Scientist: The target is Shufflon protein B from Enterobacteriaceae, possibly a single domain of it: MSLFEMVAGNDACGKYIYSKAYCPTGKLLVSGGYILSKWTGGSGWNSPDLSMPSASENAWQIYTGGGVTGGTCMRSIAWCAKN

The starting design is an antibody Fv, numbered sequentially along each chain: VH: QVQLVQSGAEVKKPGSSVKVSCKASGGSSDNNDFSWVRQAPGQGLEWMGWILGDIGFTNYAQKFQGRVIITADESSNTAYMELNSLKSEDTAVYYCAKYEPMEDDDDDDDYDFSELIWGQGTMVTVSS VL: DIVLTQTPLSLPVSLGDQASISCRSSQSVRHNDDIYLLHWYLQKPGQSPKLLIYKASNLASGVPDRFSGSGSGTDFTLKISRVEAEDLGVYFCSQNLNFSHLTFGAGTKLELK

A model of the two together, with the target as the first chain:
């Protein structure tokens, strides 16, 4: 049984969108990040404005900013550990 | 629009294994994550697992843990599901599914939803 | 896991009837504000599931406006204002609050009386 489980959230496509990855019941958020799930443009930002825990939700959250353009999608990633 | 084409139907004996392939083509998404879902005759949909093919990371439903192996080949956009130690109750249609960002060419569209696109299904029959 | 409970499991109708199908989740499927990652599919015999409604209340492309979805929190409803023959089949709710983990309701068979 793995001590960690990686969880992927929704796609956040374009600007001003949250993506959240929620740790399952019985596991606790340890860390997080993001992945680009779609990128088709050569310009604009390829990173979120915000990448941080949402402690009340036991989730990692990211937020796309106004520089995210061109059909770019990002997805929150959470690392969850057995509690 | 992404299209998922699965390998053909299989007839298997109990105790054997099956490996179903799912090739993605077309569409606007560069991600390589895939889900596998099965449906026994007359029954509901049963999620089996998921893979993030870029790094090979998998999550399996508890029911299939230890019997299912999901893999992906990034270079060919193909995912595989192998189910071992087959029993008659594993007779089902096996679907692959993949998220596709909304069908809209407008760069200003902002959304938090990607549509789940389904393969055509692969019938696996387990009989003695 | 988030368990989705559909009622009824079988819904016999006459053409032209209203139909209503319920889906209750064991945990919230709320993503943010009033956004719920709860979706509805129709599966006809021998076919893959087809998306009807996404994020509780949004009609997928090409879906007639006789279909509607509503709900919040843990209770969601799909309605058909006037059932047509093409609407017969099995309806599933699904959640993907995490894209890496899916669950489905057991299904509701919409069938002629």
């Amino acid at each position: 049984m793995s001590l960690f489980e990686m969880v992927a959230g929704n796609d956040a496509c374009g600007k001003y969108i949250y993506s959240k990855a929620y740790c399952p019941t019985g596991k606790l958020l340890v860390s997080g990040g993001y992945i680009l799930s779609k990128w088709t443009g050569g310009s604009g930002w390829n990173s979120p404005d915000l990448s941080m825990p949402s402690a009340s939700e036991n989730a990692w959250q990211i937020y796309t900013g106004g520089g995210v353009t061109g059909g770019t999608c990002m997805r929150s990633i959470a690392w969850c550990a057995k509690n | 629009q992404v299209q998922l084409v699965q390998s053909g139907a299989e007839v298997k004996k109990p105790g054997s294994s099956v490996k179903v392939s799912c090739k993605a083509s077309g569409g606007s998404s560069d991600n390589n994550d895939f889900s596998w879902v099965r449906q026994a005759p007359g029954q509901g949909l049963e999620w089996m697992g998921w893979i993030l093919g870029d790094i090979g990371f998998t999550n399996y439903a508890q029911k299939f843990q230890g019997r299912v192996i999901i893999t992906a080949d990034e270079s060919s956009n193909t995912a595989y599901m192998e189910l071992n130690s087959l029993k008659s109750e594993d007779t089902a249609v096996y679907y692959c599914a993949k998220y596709e960002p909304m069908e809209d060419d407008d760069d200003d569209d902002d959304y938090d939803f990607s549509e789940l696109i389904w393969g055509q299904g692969t019938m696996v029959t387990v009989s003695s | 896991d988030i368990v989705l409970t559909q009622t009824p499991l079988s819904l016999p109708v006459s053409l032209g009837d209203q139909a209503s199908i319920s889906c209750r989740s064991s945990q919230s499927v709320r993503h943010n504000d009033d956004i719920y990652l709860l979706h509805w599919y129709l599966q006809k015999p021998g076919q893959s599931p087809k998306l009807l409604i996404y994020k509780a209340s949004n009609l997928a492309s090409g879906v007639p406006d006789r279909f509607s979805g509503s709900g919040s929190g843990t209770d969601f409803t799909l309605k058909i204002s006037r059932v047509e023959a093409e609407d017969l089949g099995v309806y599933f709710c699904s959640q993907n609050l995490n894209f890496s983990h899916l669950t489905f309701g057991a299904g509701t068979k919409l069938e002629l009386k």

How does it sit?

Colleague: Everything I say about structure and binding comes from computed predictions, not measurements. VL His31 lies against the target's Tyr18 to Tyr22 strand, while CDR-L3 runs along target Glu5 to Asp11 and touches Tyr22. CDR-H3 meets the target's Asp11 to Ile17 stretch, and CDR-H2 covers target Met6, Ala8 and Ile35. In CDR-H1, VH Asn31 hydrogen-bonds to target Ser37, and VH Asp33 forms a salt bridge with target Arg75. This design is the template until a mutant improves on it.

Scientist: Take VH Asp110Asn. The aspartate rests against target Gly14, Lys15 and Ile17 and hydrogen-bonds to the Lys15 backbone. What happens?

Colleague: The edit is predicted to be neutral, so the template stays. Asparagine makes the same contacts, which suggests the negative charge is dispensable despite the nearby lysine.

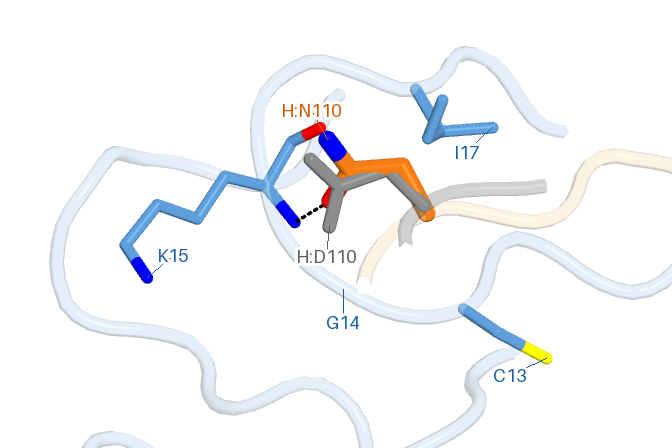
VH Asp110Asn beside target Cys13, Gly14, Lys15 and Ile17, with the old side chain gray, the new one orange and target residues blue. Each close-up shows one of several predicted models, with close polar atoms joined by dashes; the description keeps to bonds found in a majority of the models.

Scientist: And VL Leu37Phe? That CDR-L1 leucine only grazes target Asn10.

Colleague: Predicted affinity is higher, and this mutant becomes the template. Phenylalanine packs against Asn10, probably because its broad ring spans a gap that leucine leaves open. Elsewhere, VH Asp30 gains a hydrogen bond to the backbone of target Trp39, which may contribute.

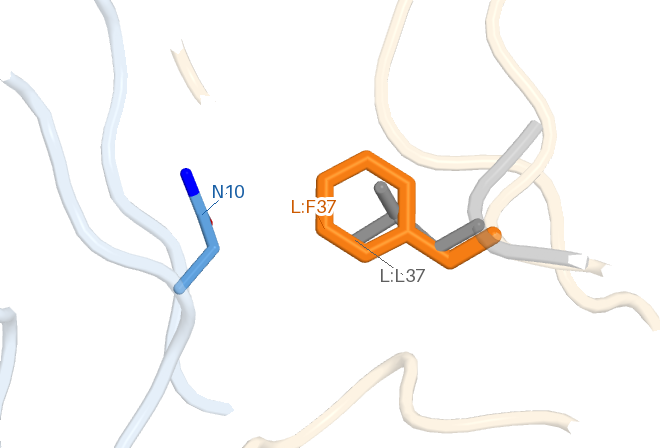
VL Leu37Phe with target Asn10.

Scientist: In the same loop, VL Asn32 is in faint contact with target Tyr18 and Lys20. What does Asn32Leu do?

Colleague: Computed binding holds about level, and the edit is not kept. Leucine settles against Tyr18, but that nonpolar contact apparently brings no net gain.

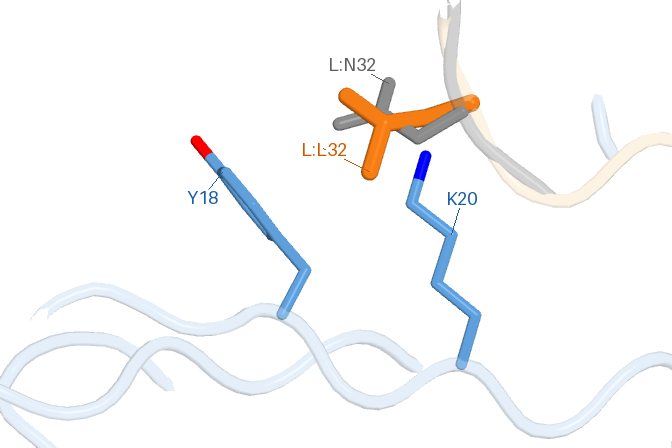
VL Asn32Leu near target Tyr18 and Lys20.

Scientist: What about VL Ser100Trp? The serine sits against target Ala8, hydrogen-bonding to its backbone through both side chain and main chain.

Colleague: The modelled interaction gets much weaker, so serine stays. Tryptophan touches target Met6, Val7, Ala8 and Ile77, but the serine's hydrogen bonds are gone. VL neighbors pick up some contacts, while VH Trp50, Leu52 and Asn59 lose theirs with target Ala8, Ile35 and Met6, respectively. The bulky ring seems to crowd a snug site and displace CDR-H2.

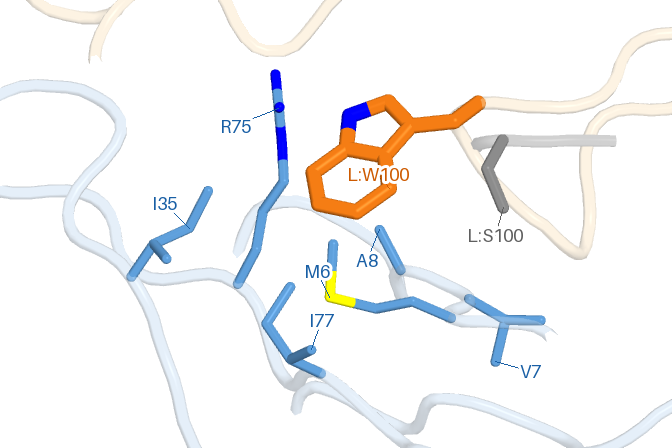
VL Ser100Trp among target Met6, Val7, Ala8, Ile35, Arg75 and Ile77.

Scientist: VH Ser29, in CDR-H1, has no lasting contact with the target. How does Ser29Tyr fare?

Colleague: Computed binding goes up, and the template now carries this edit alongside VL Phe37. Tyrosine hydrogen-bonds to target Asp11 and lies against Asp11, Ser37 and Cys73. Its length likely lets it reach surface the serine cannot, with a ring for packing and a hydroxyl suited to the carboxylate.

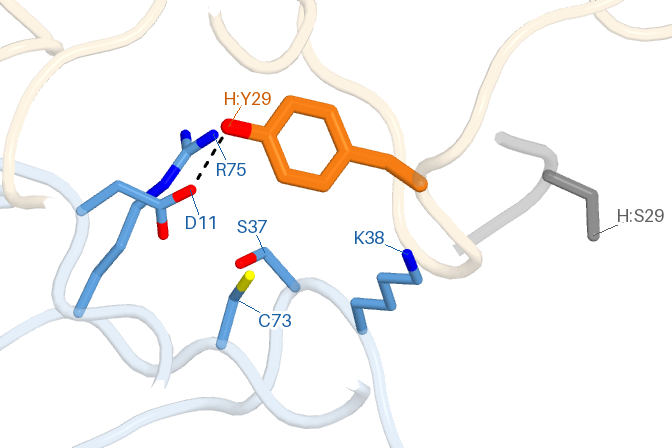
VH Ser29Tyr, with the old binder laid onto the new pose, near target Asp11, Ser37, Lys38, Cys73 and Arg75.

Scientist: VL Leu97 leans on target Tyr22. What comes of Leu97Phe?

Colleague: The predicted effect is strongly negative, and the template keeps leucine. Phenylalanine still touches Tyr22, so the contacts don't explain the drop. A rigid ring may fit poorly here, but that is a guess.

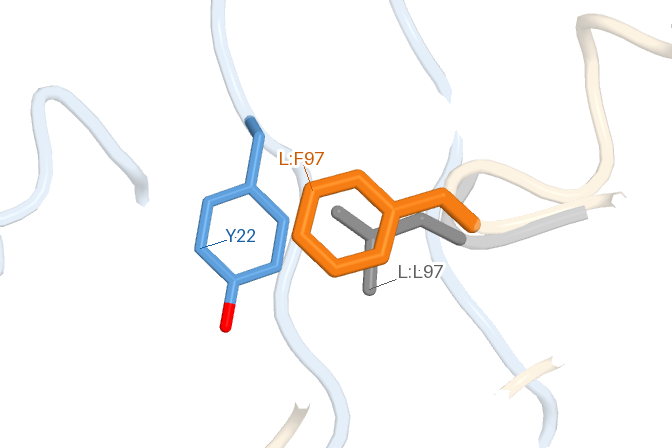
VL Leu97Phe with target Tyr22.

Scientist: And VL Phe99Tyr? The phenylalanine covers target Gly9, Asn10 and Asp11, and its backbone pairs with that of Ala8.

Colleague: Predicted affinity is about the same, so the template stands. Tyrosine preserves those contacts and also reaches target Arg75. Among other shifts, VH Asp107 gains a salt bridge with target Lys38, and VH Asn31 loses a hydrogen bond to target Leu36. The extra hydroxyl appears tolerated but unnecessary.

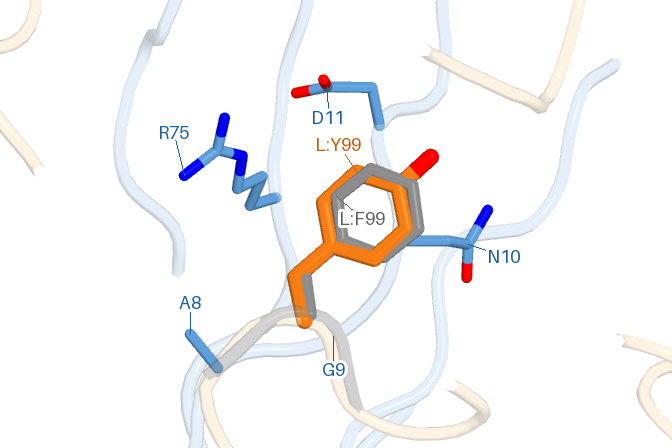
VL Phe99Tyr alongside target Ala8, Gly9, Asn10, Asp11 and Arg75.

Scientist: Back at VH Asp110, which touches target Gly14, Lys15 and Ile17, what does Asp110Ser give?

Colleague: The predicted effect is negligible, and aspartate remains. Serine no longer packs against Lys15 but still hydrogen-bonds to its backbone. Aspartate, asparagine and serine all make that bond, so a small polar residue seems sufficient.

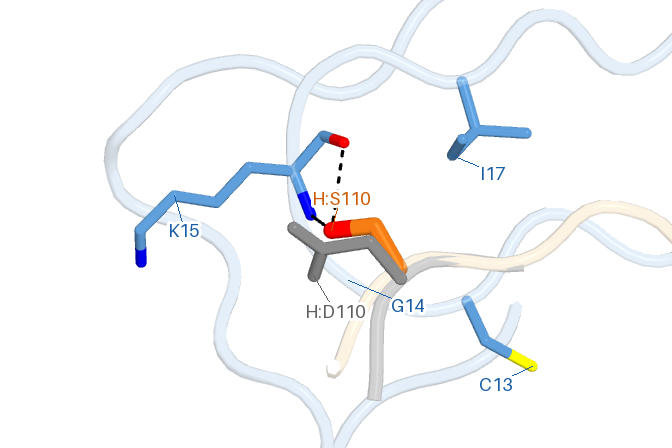
VH Asp110Ser beside target Cys13, Gly14, Lys15 and Ile17.

Scientist: Consider VL His31Thr. The histidine lies along target Tyr18, Ser19 and Lys20. It hydrogen-bonds to Asn10 and the Tyr18 backbone, and its own backbone bonds to Lys20 and Tyr22.

Colleague: Predicted affinity is far lower, so the edit is dropped. Threonine merely brushes target Tyr22 and Glu57, and a new hydrogen bond from VL Asn32 to Glu57 does not compensate. The imidazole ring probably has the reach and polar atoms to link the Asn10 loop with the Tyr18 strand, which short, branched threonine cannot do.

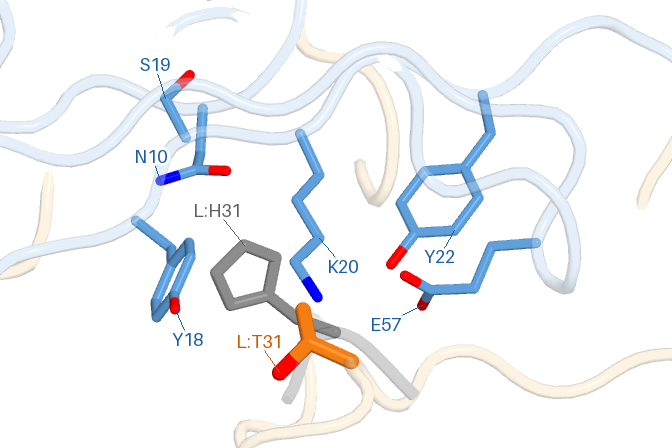
VL His31Thr with target Asn10, Tyr18, Ser19, Lys20, Tyr22 and Glu57.

Scientist: What about VL Phe99Leu, replacing the ring that lies over target Gly9 to Asp11?

Colleague: Computed binding hardly moves, and phenylalanine stays. Leucine trades contact with Asp11 for target Arg75 and keeps the backbone bond to Ala8. All the residues tried here share that bond and cover Gly9 and Asn10, which may matter more than being aromatic.

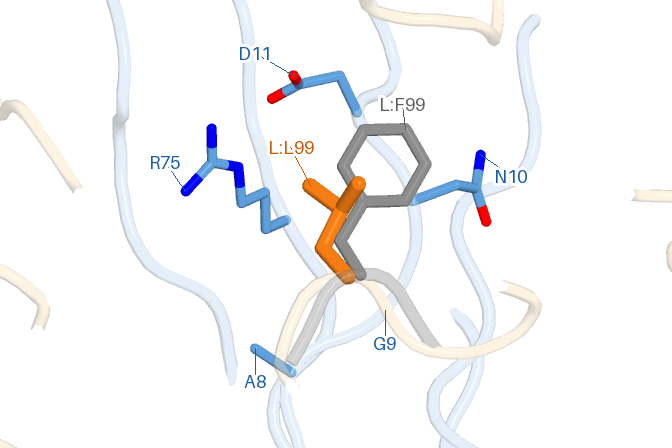
VL Phe99Leu alongside target Ala8, Gly9, Asn10, Asp11 and Arg75.

Scientist: VH Ser114 hydrogen-bonds to target Asp11. How does Ser114Arg turn out?

Colleague: It is predicted to be neutral and is not carried forward. Arginine forms a salt bridge with Asp11 but sits near the like charge of target Arg75. VH Tyr29 loses its hold on Asp11 and Ser37, while VH Asp107 engages target Lys38 and Gly71. The gains and losses plausibly cancel.

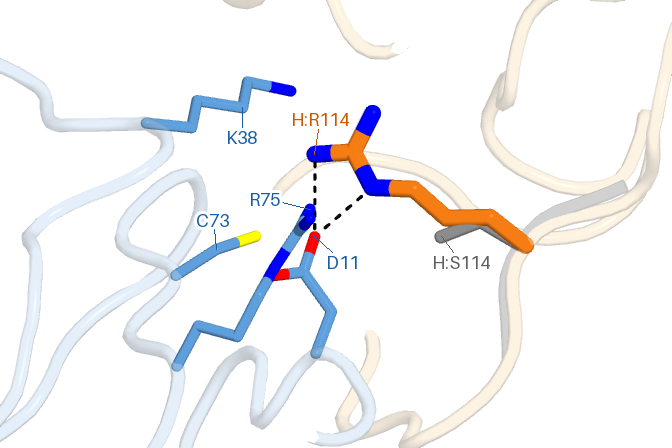
VH Ser114Arg near target Asp11, Lys38, Cys73 and Arg75.

Scientist: And VH Asp112His? The aspartate only skims target Asn10, Asp11 and Ile17.

Colleague: The modelled interaction is about as strong as before, leaving the template unchanged. Histidine packs against target Cys13, but VH Tyr111 loses its backbone bond to that residue, and VH Asp110 loses its bond to target Lys15. The loop seems to exchange one set of contacts for another.

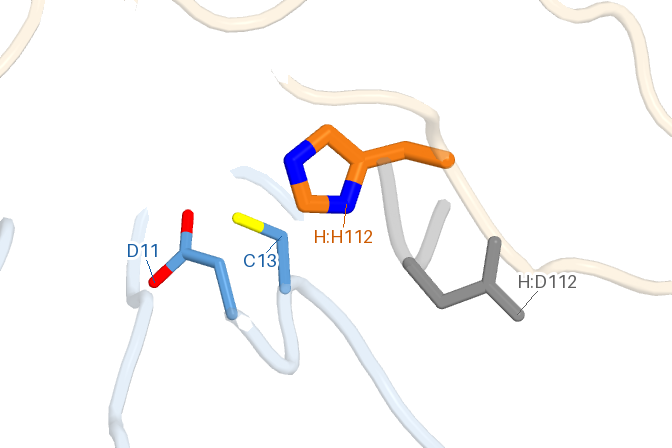
VH Asp112His, with the old binder laid onto the new pose, beside target Asp11 and Cys13.

Scientist: Returning to VL Leu97 and its contact with target Tyr22, what does Leu97Arg do?

Colleague: Predicted affinity is essentially unchanged, so leucine is retained. Arginine also rests on Tyr22, and VL His31 shifts some packing from target Ser19 to Asn10. Since a long, charged residue is accepted, the trouble with phenylalanine is more likely shape than size alone.

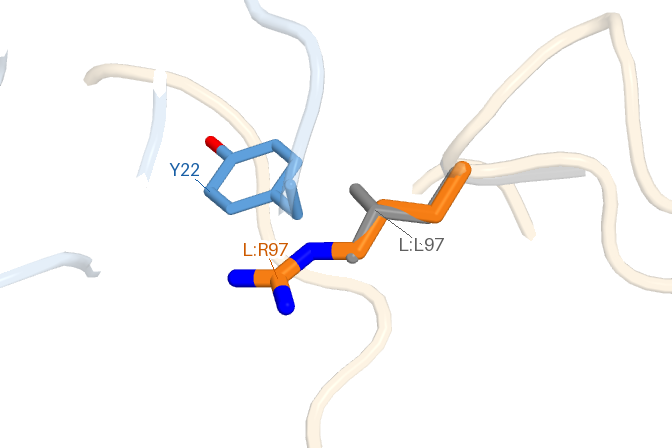
VL Leu97Arg with target Tyr22.

Scientist: VH Gly53, in CDR-H2, makes no persistent target contact. What follows from Gly53Ser?

Colleague: Computed binding stays where it is, and so does the template. Serine doesn't engage the target either, and the loop apparently has room for it.

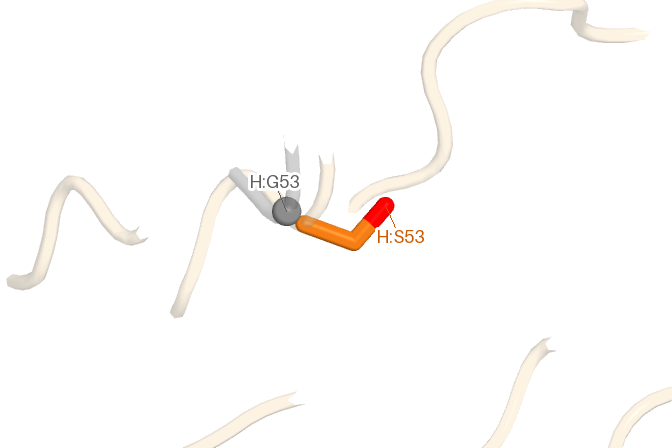
VH Gly53Ser, with no target residue close enough to be drawn.

Scientist: How about VH Ser28Tyr, where the serine is just within reach of target Lys38?

Colleague: That edit is predicted to be deleterious and is set aside. Tyrosine finds no steady partner. VH Pro101 gains contact with Lys38, but VH Tyr29 lets go of target Asp11 and Ser37. Disturbing that neighbor may be the cost. Ser114Arg does so too without a predicted penalty, perhaps because it supplies its own bond to Asp11.

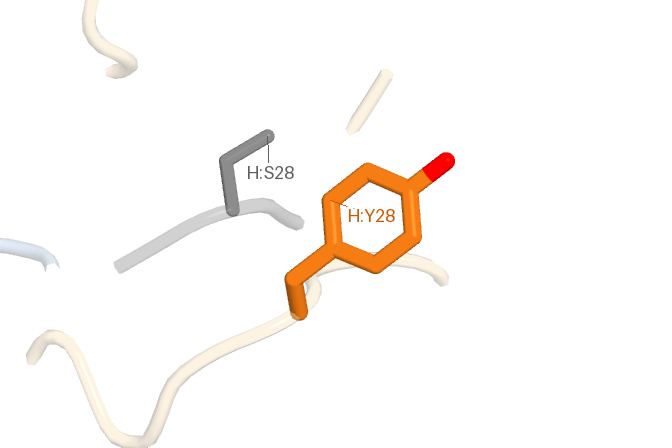
VH Ser28Tyr, with the old binder laid onto the new pose and no target residue close enough to be drawn.

Scientist: And VH Asp112Thr, again replacing the aspartate that sits loosely by target Asn10, Asp11 and Ile17?

Colleague: The predicted effect is neutral, and the template is kept. Threonine touches target Cys13 and hydrogen-bonds to its backbone, while VH Asp110 loses its contacts with target Gly14 and Lys15. As with histidine, a gain here seems offset nearby.

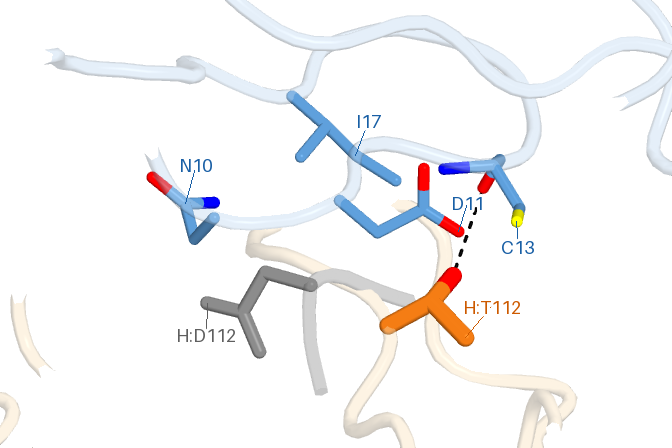
VH Asp112Thr near target Asn10, Asp11, Cys13 and Ile17.

Scientist: Which design comes out best overall?

Colleague: The one with VH Ser29Tyr/VL Leu37Phe. Its predicted affinity is far higher than the starting design's, though the modelled interface is only moderately confident. Its sequence is: VH: QVQLVQSGAEVKKPGSSVKVSCKASGGSYDNNDFSWVRQAPGQGLEWMGWILGDIGFTNYAQKFQGRVIITADESSNTAYMELNSLKSEDTAVYYCAKYEPMEDDDDDDDYDFSELIWGQGTMVTVSS VL: DIVLTQTPLSLPVSLGDQASISCRSSQSVRHNDDIYFLHWYLQKPGQSPKLLIYKASNLASGVPDRFSGSGSGTDFTLKISRVEAEDLGVYFCSQNLNFSHLTFGAGTKLELK

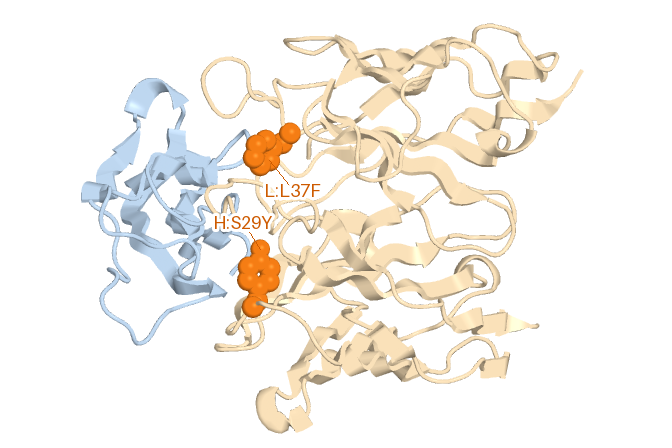
The whole final complex, with the target pale blue, the binder pale orange and the side chains that differ from the start as orange spheres.

Scientist: So what does this target want from a binder?

Colleague: The predictions favor histidine at VL 31, linking target Asn10 to the Tyr18 strand, and a small hydrogen-bonding serine at VL 100 against target Ala8. They reward aromatic residues that reach underused surface: phenylalanine at VL 37 on target Asn10, and tyrosine at VH 29 by target Asp11, Ser37 and Cys73. The VH Asp33 salt bridge and the CDR-H2 packing persist in the final model, though no edit tests them directly.

There is latitude for a small polar residue at VH 110, phenylalanine, tyrosine or leucine at VL 99, and leucine or arginine at VL 97. New contacts at VH 112 and 114 bring no predicted gain, apparently because neighbors lose theirs. The predictions argue against threonine at VL 31, and against bulky rings at VL 100, VL 97 and VH 28.